Side-chain replacements in a minibinder against a putative acetyltransferase

The modelled binding surface on the target, a putative acetyltransferase from Alphaproteobacteria, comprised a strand rich in charged residues and a neighbouring, largely hydrophobic patch bordered by loops. All structures and outcomes reported here are predictions from a structural model, plausible but untested by experiment.

Target sequence: MIHPLIRAATTDDAHALSALIQDAVRTTNSRDYGPAIIDAICANFTRDKVIEKMSQRDVFVAASEASVLGTVSLATISPDAGRLHSMFVAPRHQGGGIGRRLVQHLERHAASKGLSQLSLSSSITARPFYAKLGYALVRFEDRPDGSTFLMSKSLL

Starting binder, 66 residues: MEVTLIIDYPPDLELIRRIKEAARRIARERGYPEVSFRYQVVRDERGRLKLRVTIIYLEKPSLPDF

This is the structural model for those sequences.
Amino acid sequence: MIHPLIRAATTDDAHALSALIQDAVRTTNSRDYGPAIIDAICANFTRDKVIEKMSQRDVFVAASEASVLGTVSLATISPDAGRLHSMFVAPRHQGGGIGRRLVQHLERHAASKGLSQLSLSSSITARPFYAKLGYALVRFEDRPDGSTFLMSKSLL
Amino acid sequence: MEVTLIIDYPPDLELIRRIKEAARRIARERGYPEVSFRYQVVRDERGRLKLRVTIIYLEKPSLPDF
């Protein structure tokens, strides 16, 4: 069992993050979304797009030596609220607790910044995962090629 | 363009089907390439549960924002 270190991402991670995210989207999220949507999502996670997102968000990685095995990002949307984005774990390493550790690290970081609320948009497949971590359904978004759930959690 | 309806909670599934079909017909007639639906449980002024249905007519296809 690999036990990766969770750390802040740097721009040196951008290539690995781009590859990780696109692999996870094509392997895991293709279950919830059709090919055109998967391609469009992946187009927003090129290396350059990842660098752009890193300038706007607090990005964390789960890393083991030279490998990035997972990532999660925090966007601050108001003085007291944040948005969890881009939570992905390498397909071969799913089910080993990396996702939970990333989310819990992000929650501690968000609380340390004074945020009292986190929200996220969950895929259908990921909803039980976030529910177990204490996220509650806010609303359902019904889309032509796949649906998402807006979920939130109080950090107080 | 967004259109909001308030209906009973829990909703009649046949009513939901009719709302979605009407919305899709309007989208075709007016040239919107995509229509999506947002559902939120709310309380009315007397505290009774209702379902807020928002119909979202999009001028271009949207992407999930994970």
């Amino acid at each position: 069992m690999i036990h990766p270190l969770i750390r802040a991402a740097t721009t040196d991670d951008a290539h690995a993050l781009s590859a990780l995210i696109q692999d996870a989207v094509r392997t895991t999220n293709s279950r919830d979304y059709g090919p055109a949507i998967i391609d469009a999502i992946c187009a927003n996670f090129t290396r350059d797009k990842v660098i752009e997102k890193m300038s706007q968000r607090d990005v964390f990685v789960a890393a083991s030596e030279a490998s990035v095995l997972g990532t999660v990002s925090l966007a601050t949307i108001s003085p007291d609220a944040g948005r969890l984005h881009s939570m992905f774990v390498a397909p071969r390493h799913q089910g080993g607790g990396i996702g939970r550790r990333l989310v819990q690290h992000l929650e501690r970081h968000a609380a340390s910044k004074g945020l009292s609320q986190l929200s996220l948009s969950s895929s259908i497949t990921a909803r039980p995962f976030y529910a177990k971590l204490g996220y509650a359904l806010v609303r359902f978004e019904d889309r032509p090629d796949g649906s998402t759930f807006l979920m939130s959690k109080s950090l107080l | 363009m967004e259109v909001t309806l308030i209906i009973d909670y829990p909703p009649d599934l046949e009513l939901i089907r009719r709302i979605k079909e009407a919305a899709r017909r309007i989208a075709r007639e007016r040239g919107y390439p995509e229509v999506s639906f947002r559902y939120q449980v709310v309380r009315d002024e007397r505290g009774r549960l209702k379902l807020r249905v928002t119909i979202i007519y999009l001028e271009k296809p949207s992407l999930p924002d994970f």

Each trial made replacements in the binder and was compared with the reference, the best design up to that point.

In trial 1, P64Y was predicted to bind more weakly than the starting design. It exchanged a rigid proline in the binder's C-terminal loop for a large aromatic residue, but neither design docked reliably, so contacts could not explain the result.

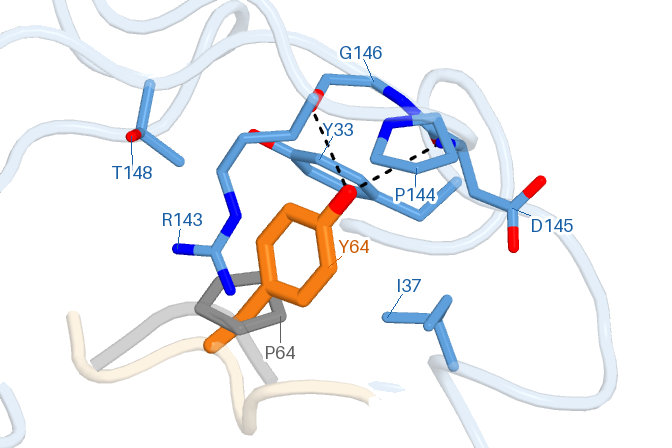
P64Y near target Y33, I37, R143 and T148, with the old side chain in gray, the new one in orange and target residues in blue. Here and below, any dashes link polar atoms that lie close in one sampled model; some don't hold up in repeat predictions, and the text doesn't count them.

In trial 2, Q40D+F66G had a negative predicted effect. The pair added an acid to the binder's second strand and removed its terminal aromatic ring. The placement remained uncertain, and the two effects could not be separated.

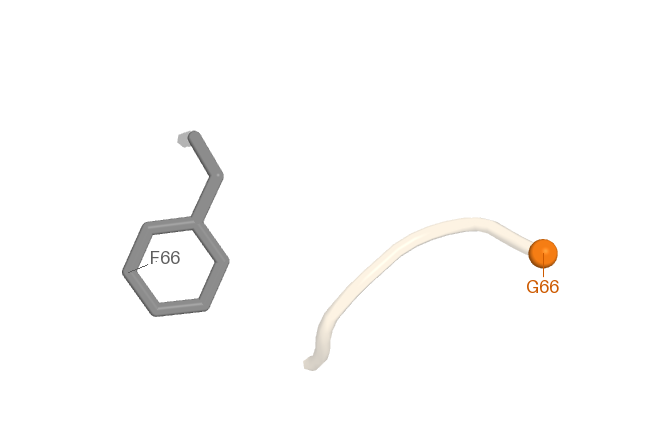
F66G, with the old binder laid onto the new pose and no target residue close enough to draw.

In trial 3, P64A+F66Y was inferior by the score. These replacements removed a proline's constraint from the C-terminal loop and added a hydroxyl to its last residue. No dependable binding mode emerged, and the starting design remained the reference.

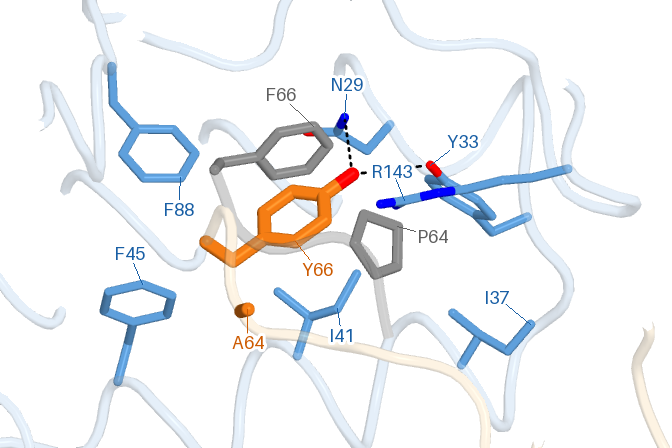
P64A+F66Y, shown with target residues including Y33, I37, I41, F45 and F88.

In trial 4, S36E+L63V was predicted to bind more tightly and became the reference. The binder now took a defined position: E36 on its second strand formed a salt bridge with target R143, despite lying near target E141, and V63 in its loop rested against target helix residues A40 and I41. Both charge pairing and hydrophobic fit plausibly helped, although neither replacement was tested alone.

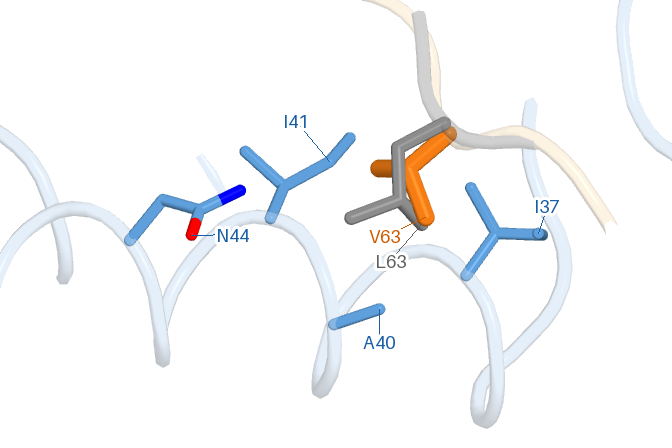
L63V beside target I37, A40, I41 and N44.

In trial 5, D65L was predicted to bind far more weakly. Binder D65, in the loop, had only grazed target R83, H85 and S121, yet with leucine the complex was no longer well defined. A hydrophobic side chain may have been poorly suited to these polar surroundings.

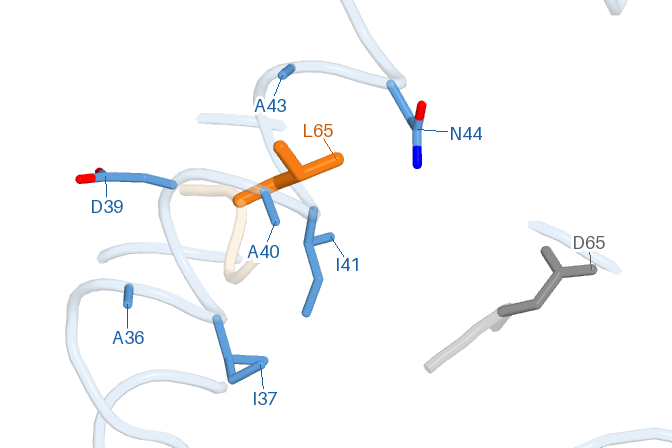
D65L laid onto the earlier design's pose, with target residues including I37, A40, I41 and N44.

In trial 6, the predicted effect of R38G+V63P was strongly negative. Binder R38 had lain against target R139 and E141, and binder V63 against target A40 and I41, whereas the variant could not be placed reliably. Glycine may have loosened the strand, or proline may have distorted the loop.

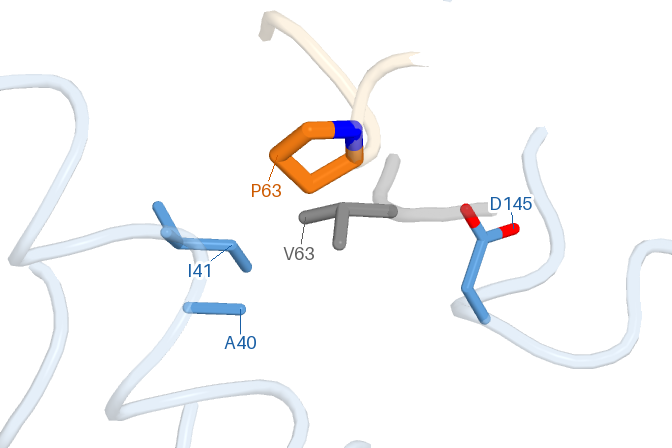
V63P with target A40, I41 and D145.

In trial 7, R38Y was about equal to the reference by the score and was not kept. Tyrosine preserved the packing against target R139 and E141 while removing the positive charge beside R139, and binder E36 no longer sat close to target E141. Relieving these repulsions was apparently insufficient for a gain.

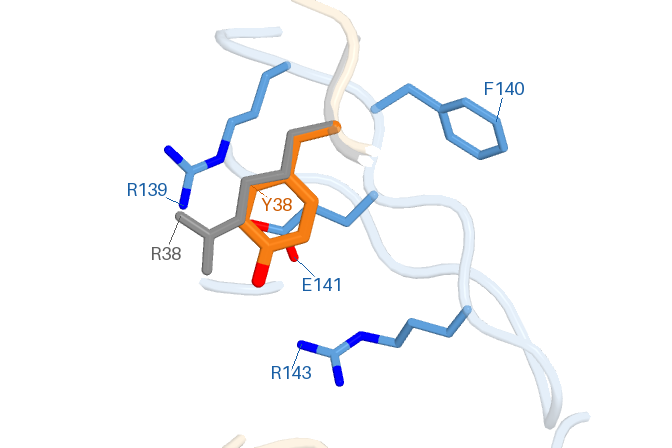
R38Y alongside target R139, F140, E141 and R143.

In trial 8, F37W was predicted to bind more weakly. Binder F37, on the second strand, had shared a backbone hydrogen bond with target D142, and the variant docked only uncertainly. The larger ring may have disturbed the alignment of the two strands.

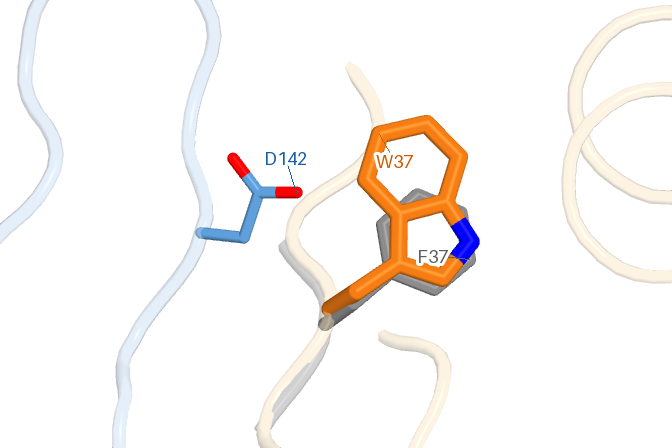
F37W with target D142.

In trial 9, V35E was inferior by the score. Binder V35 had made marginal contact with target D142 and P144, and glutamate left the binding mode unresolved. An acid near D142, or the loss of a good strand-forming residue, could have been responsible.

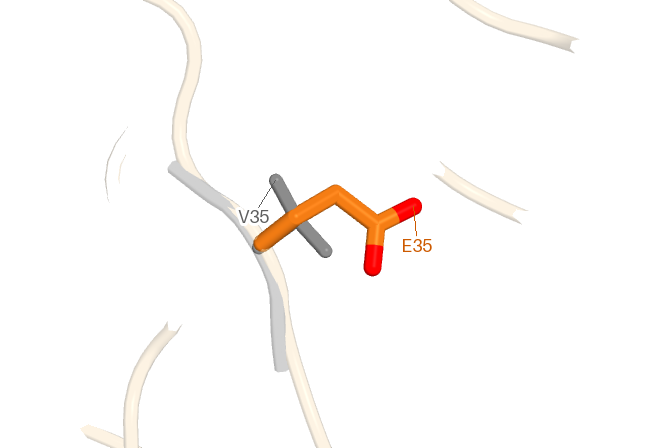
V35E, with no target residue near enough to be shown.

In trial 10, D65N had a negative predicted effect. The light contacts with target R83, H85 and S121 again gave way to an uncertain placement. Because asparagine is similar in size to aspartate but neutral, this result and that of D65L suggested that the negative charge mattered.

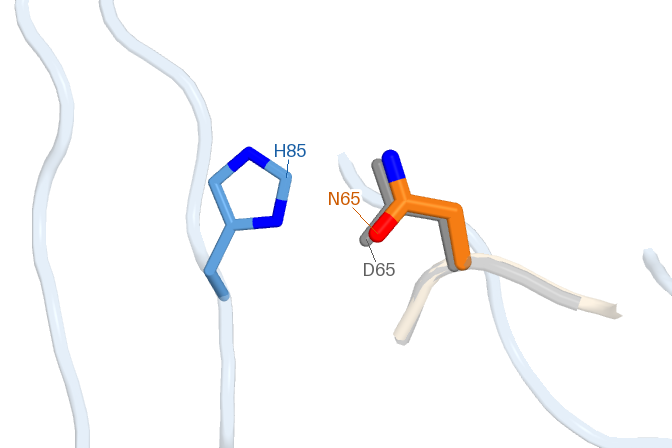
D65N with target H85.

In trial 11, R38D+S62T was superior by the score, and both replacements were carried forward. Where arginine had faced a like charge, binder D38 formed salt bridges with target R139 and R143, although it lay near target E141. Binder T62, like the serine before it, only brushed target I37 and R143. Elsewhere, the binder gained hydrogen bonds from the F37 backbone to target R143 and from Y39 to target D142, and its P64 met target I41, while its E34 stopped packing against target P144. The charge reversal was the likelier contributor, but this trial did not isolate it.

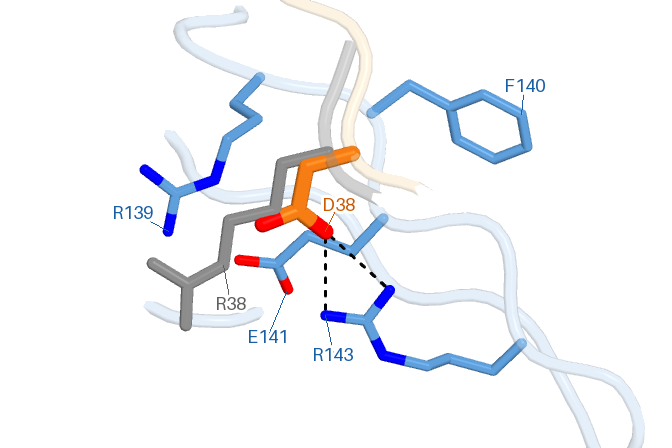
R38D facing target R139, F140, E141 and R143.

In trial 12, P33K was predicted to bind far more tightly and became the reference. Neither residue at this second-strand position made a lasting target contact, and a hydrogen bond from binder Y39 to target D142 was lost, so the contacts did not explain the gain. Removing proline, which lacks a backbone hydrogen-bond donor, may have stabilized the strand.

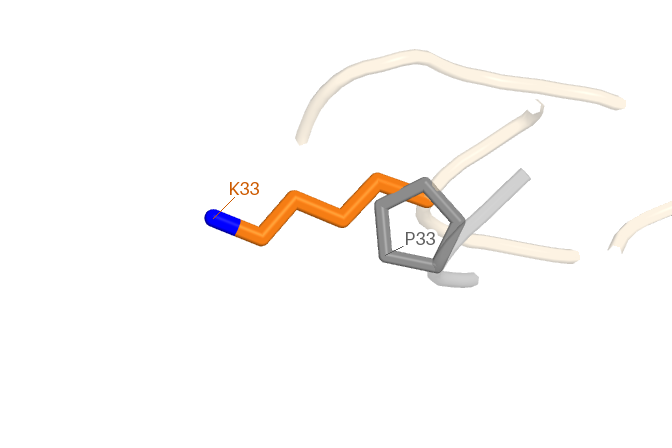
P33K, with no target residue within drawing distance.

In trial 13, D38Y was predicted to bind more weakly. Tyrosine still lay against target R139 and E141 but could not form the salt bridges to R139 and R143. Target R143 also lost its packing with binder E36 and its hydrogen bond to the binder's F37 backbone, while gaining one to binder T62. This single replacement supported a preference for an acid at position 38.

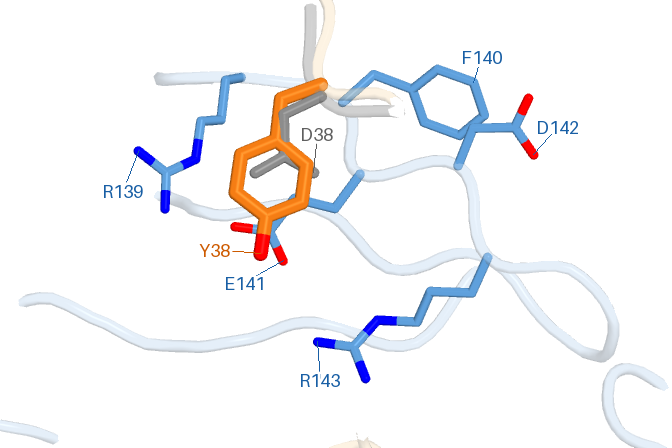
D38Y beside target residues R139 through R143.

In trial 14, F66H was far inferior by the score. Binder F66 had nestled among target Y33, I41, S122, S123 and T148, with a backbone hydrogen bond to target S86. With histidine, no reliable complex was obtained, suggesting that the smaller, more polar ring could not anchor the loop in this pocket.

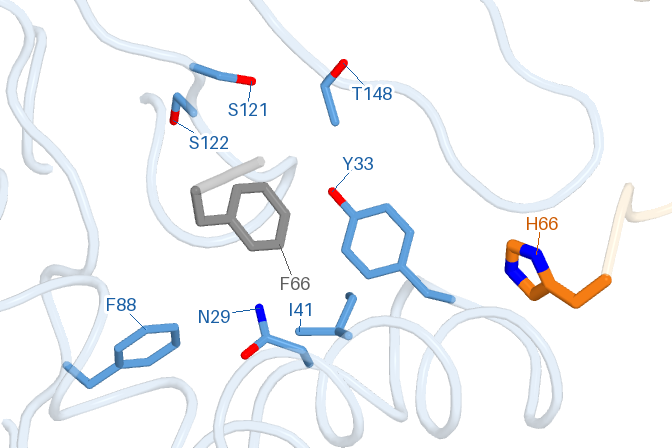
F66H laid onto the earlier design's pose, with target residues including Y33, I41, F88, S122 and T148.

In trial 15, the predicted effect of E34F was positive, and the variant became the reference. Binder E34 had only skimmed target P144, and phenylalanine made no persistent contact, so the interface offered no direct explanation. A higher strand propensity or the removal of a charge may have helped.

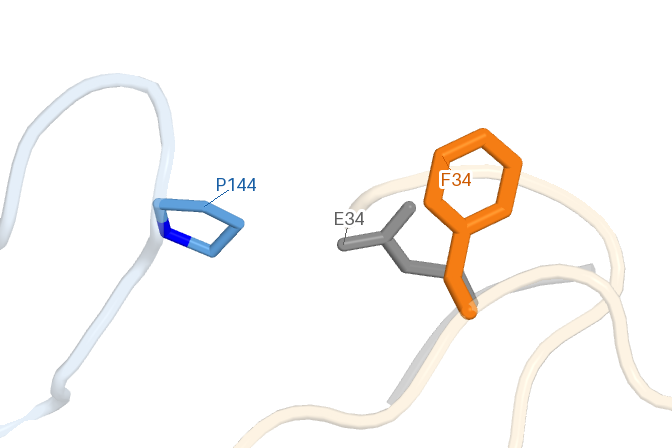
E34F with target P144.

In trial 16, D38P+Y39K was predicted to bind far more weakly and was discarded. Binder D38 had bridged target R139 and R143, while binder Y39 had paired its backbone with target F140 and leaned on F140 and D142. The variant had no well-defined placement. Lost salt bridges, a strand disrupted by proline and lost aromatic packing could each have contributed.

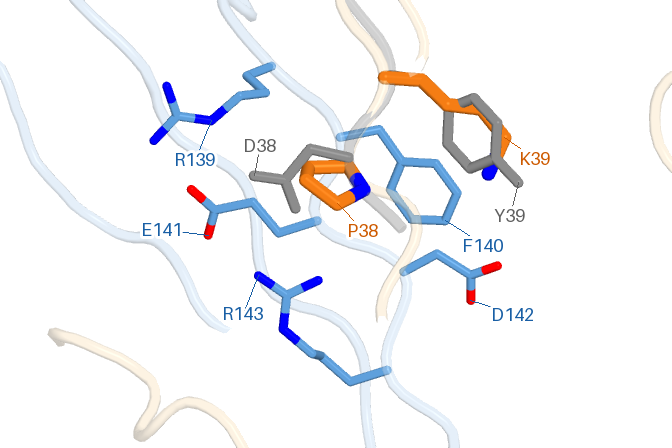
D38P+Y39K laid onto the earlier design's pose, beside target R139 through R143.

The best design came from trial 15 and carried P33K+E34F+S36E+R38D+S62T+L63V. It was predicted to bind far more tightly than the starting design, with a confidently modelled interface.

Final binder: MEVTLIIDYPPDLELIRRIKEAARRIARERGYKFVEFDYQVVRDERGRLKLRVTIIYLEKPTVPDF

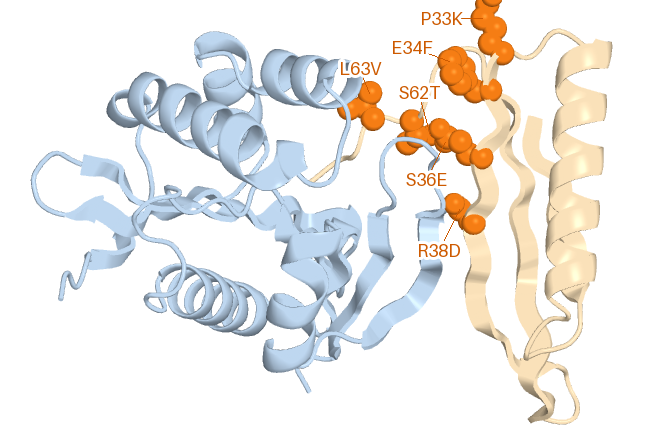
The whole final complex, with the target in pale blue, the binder in pale orange and side chains that differ from the start as orange spheres.

Overall, the predictions favored a binder that engaged two regions of the target. At the charged strand, binder F37 and Y39 paired their backbones with target D142 and F140, and acids at binder positions 36 and 38 complemented target R143 and R139. Binder K20 added a salt bridge to target D142, and binder Q40 packed against target V138 and R139. At the hydrophobic patch, the predictions favored compact nonpolar residues, binder V63 and P64, against the target helix, followed by aspartate at 65 and a pocket-filling phenylalanine at 66. Lysine at binder position 33 and phenylalanine at 34 were preferred despite lacking steady contacts. The predictions argued against neutralizing binder D38 or D65, enlarging F37, placing an acid at 35 or making the ring at 66 more polar. Less certainly, since the evidence came from paired replacements, they also disfavored glycine or proline at 38, lysine at 39 and proline at 63.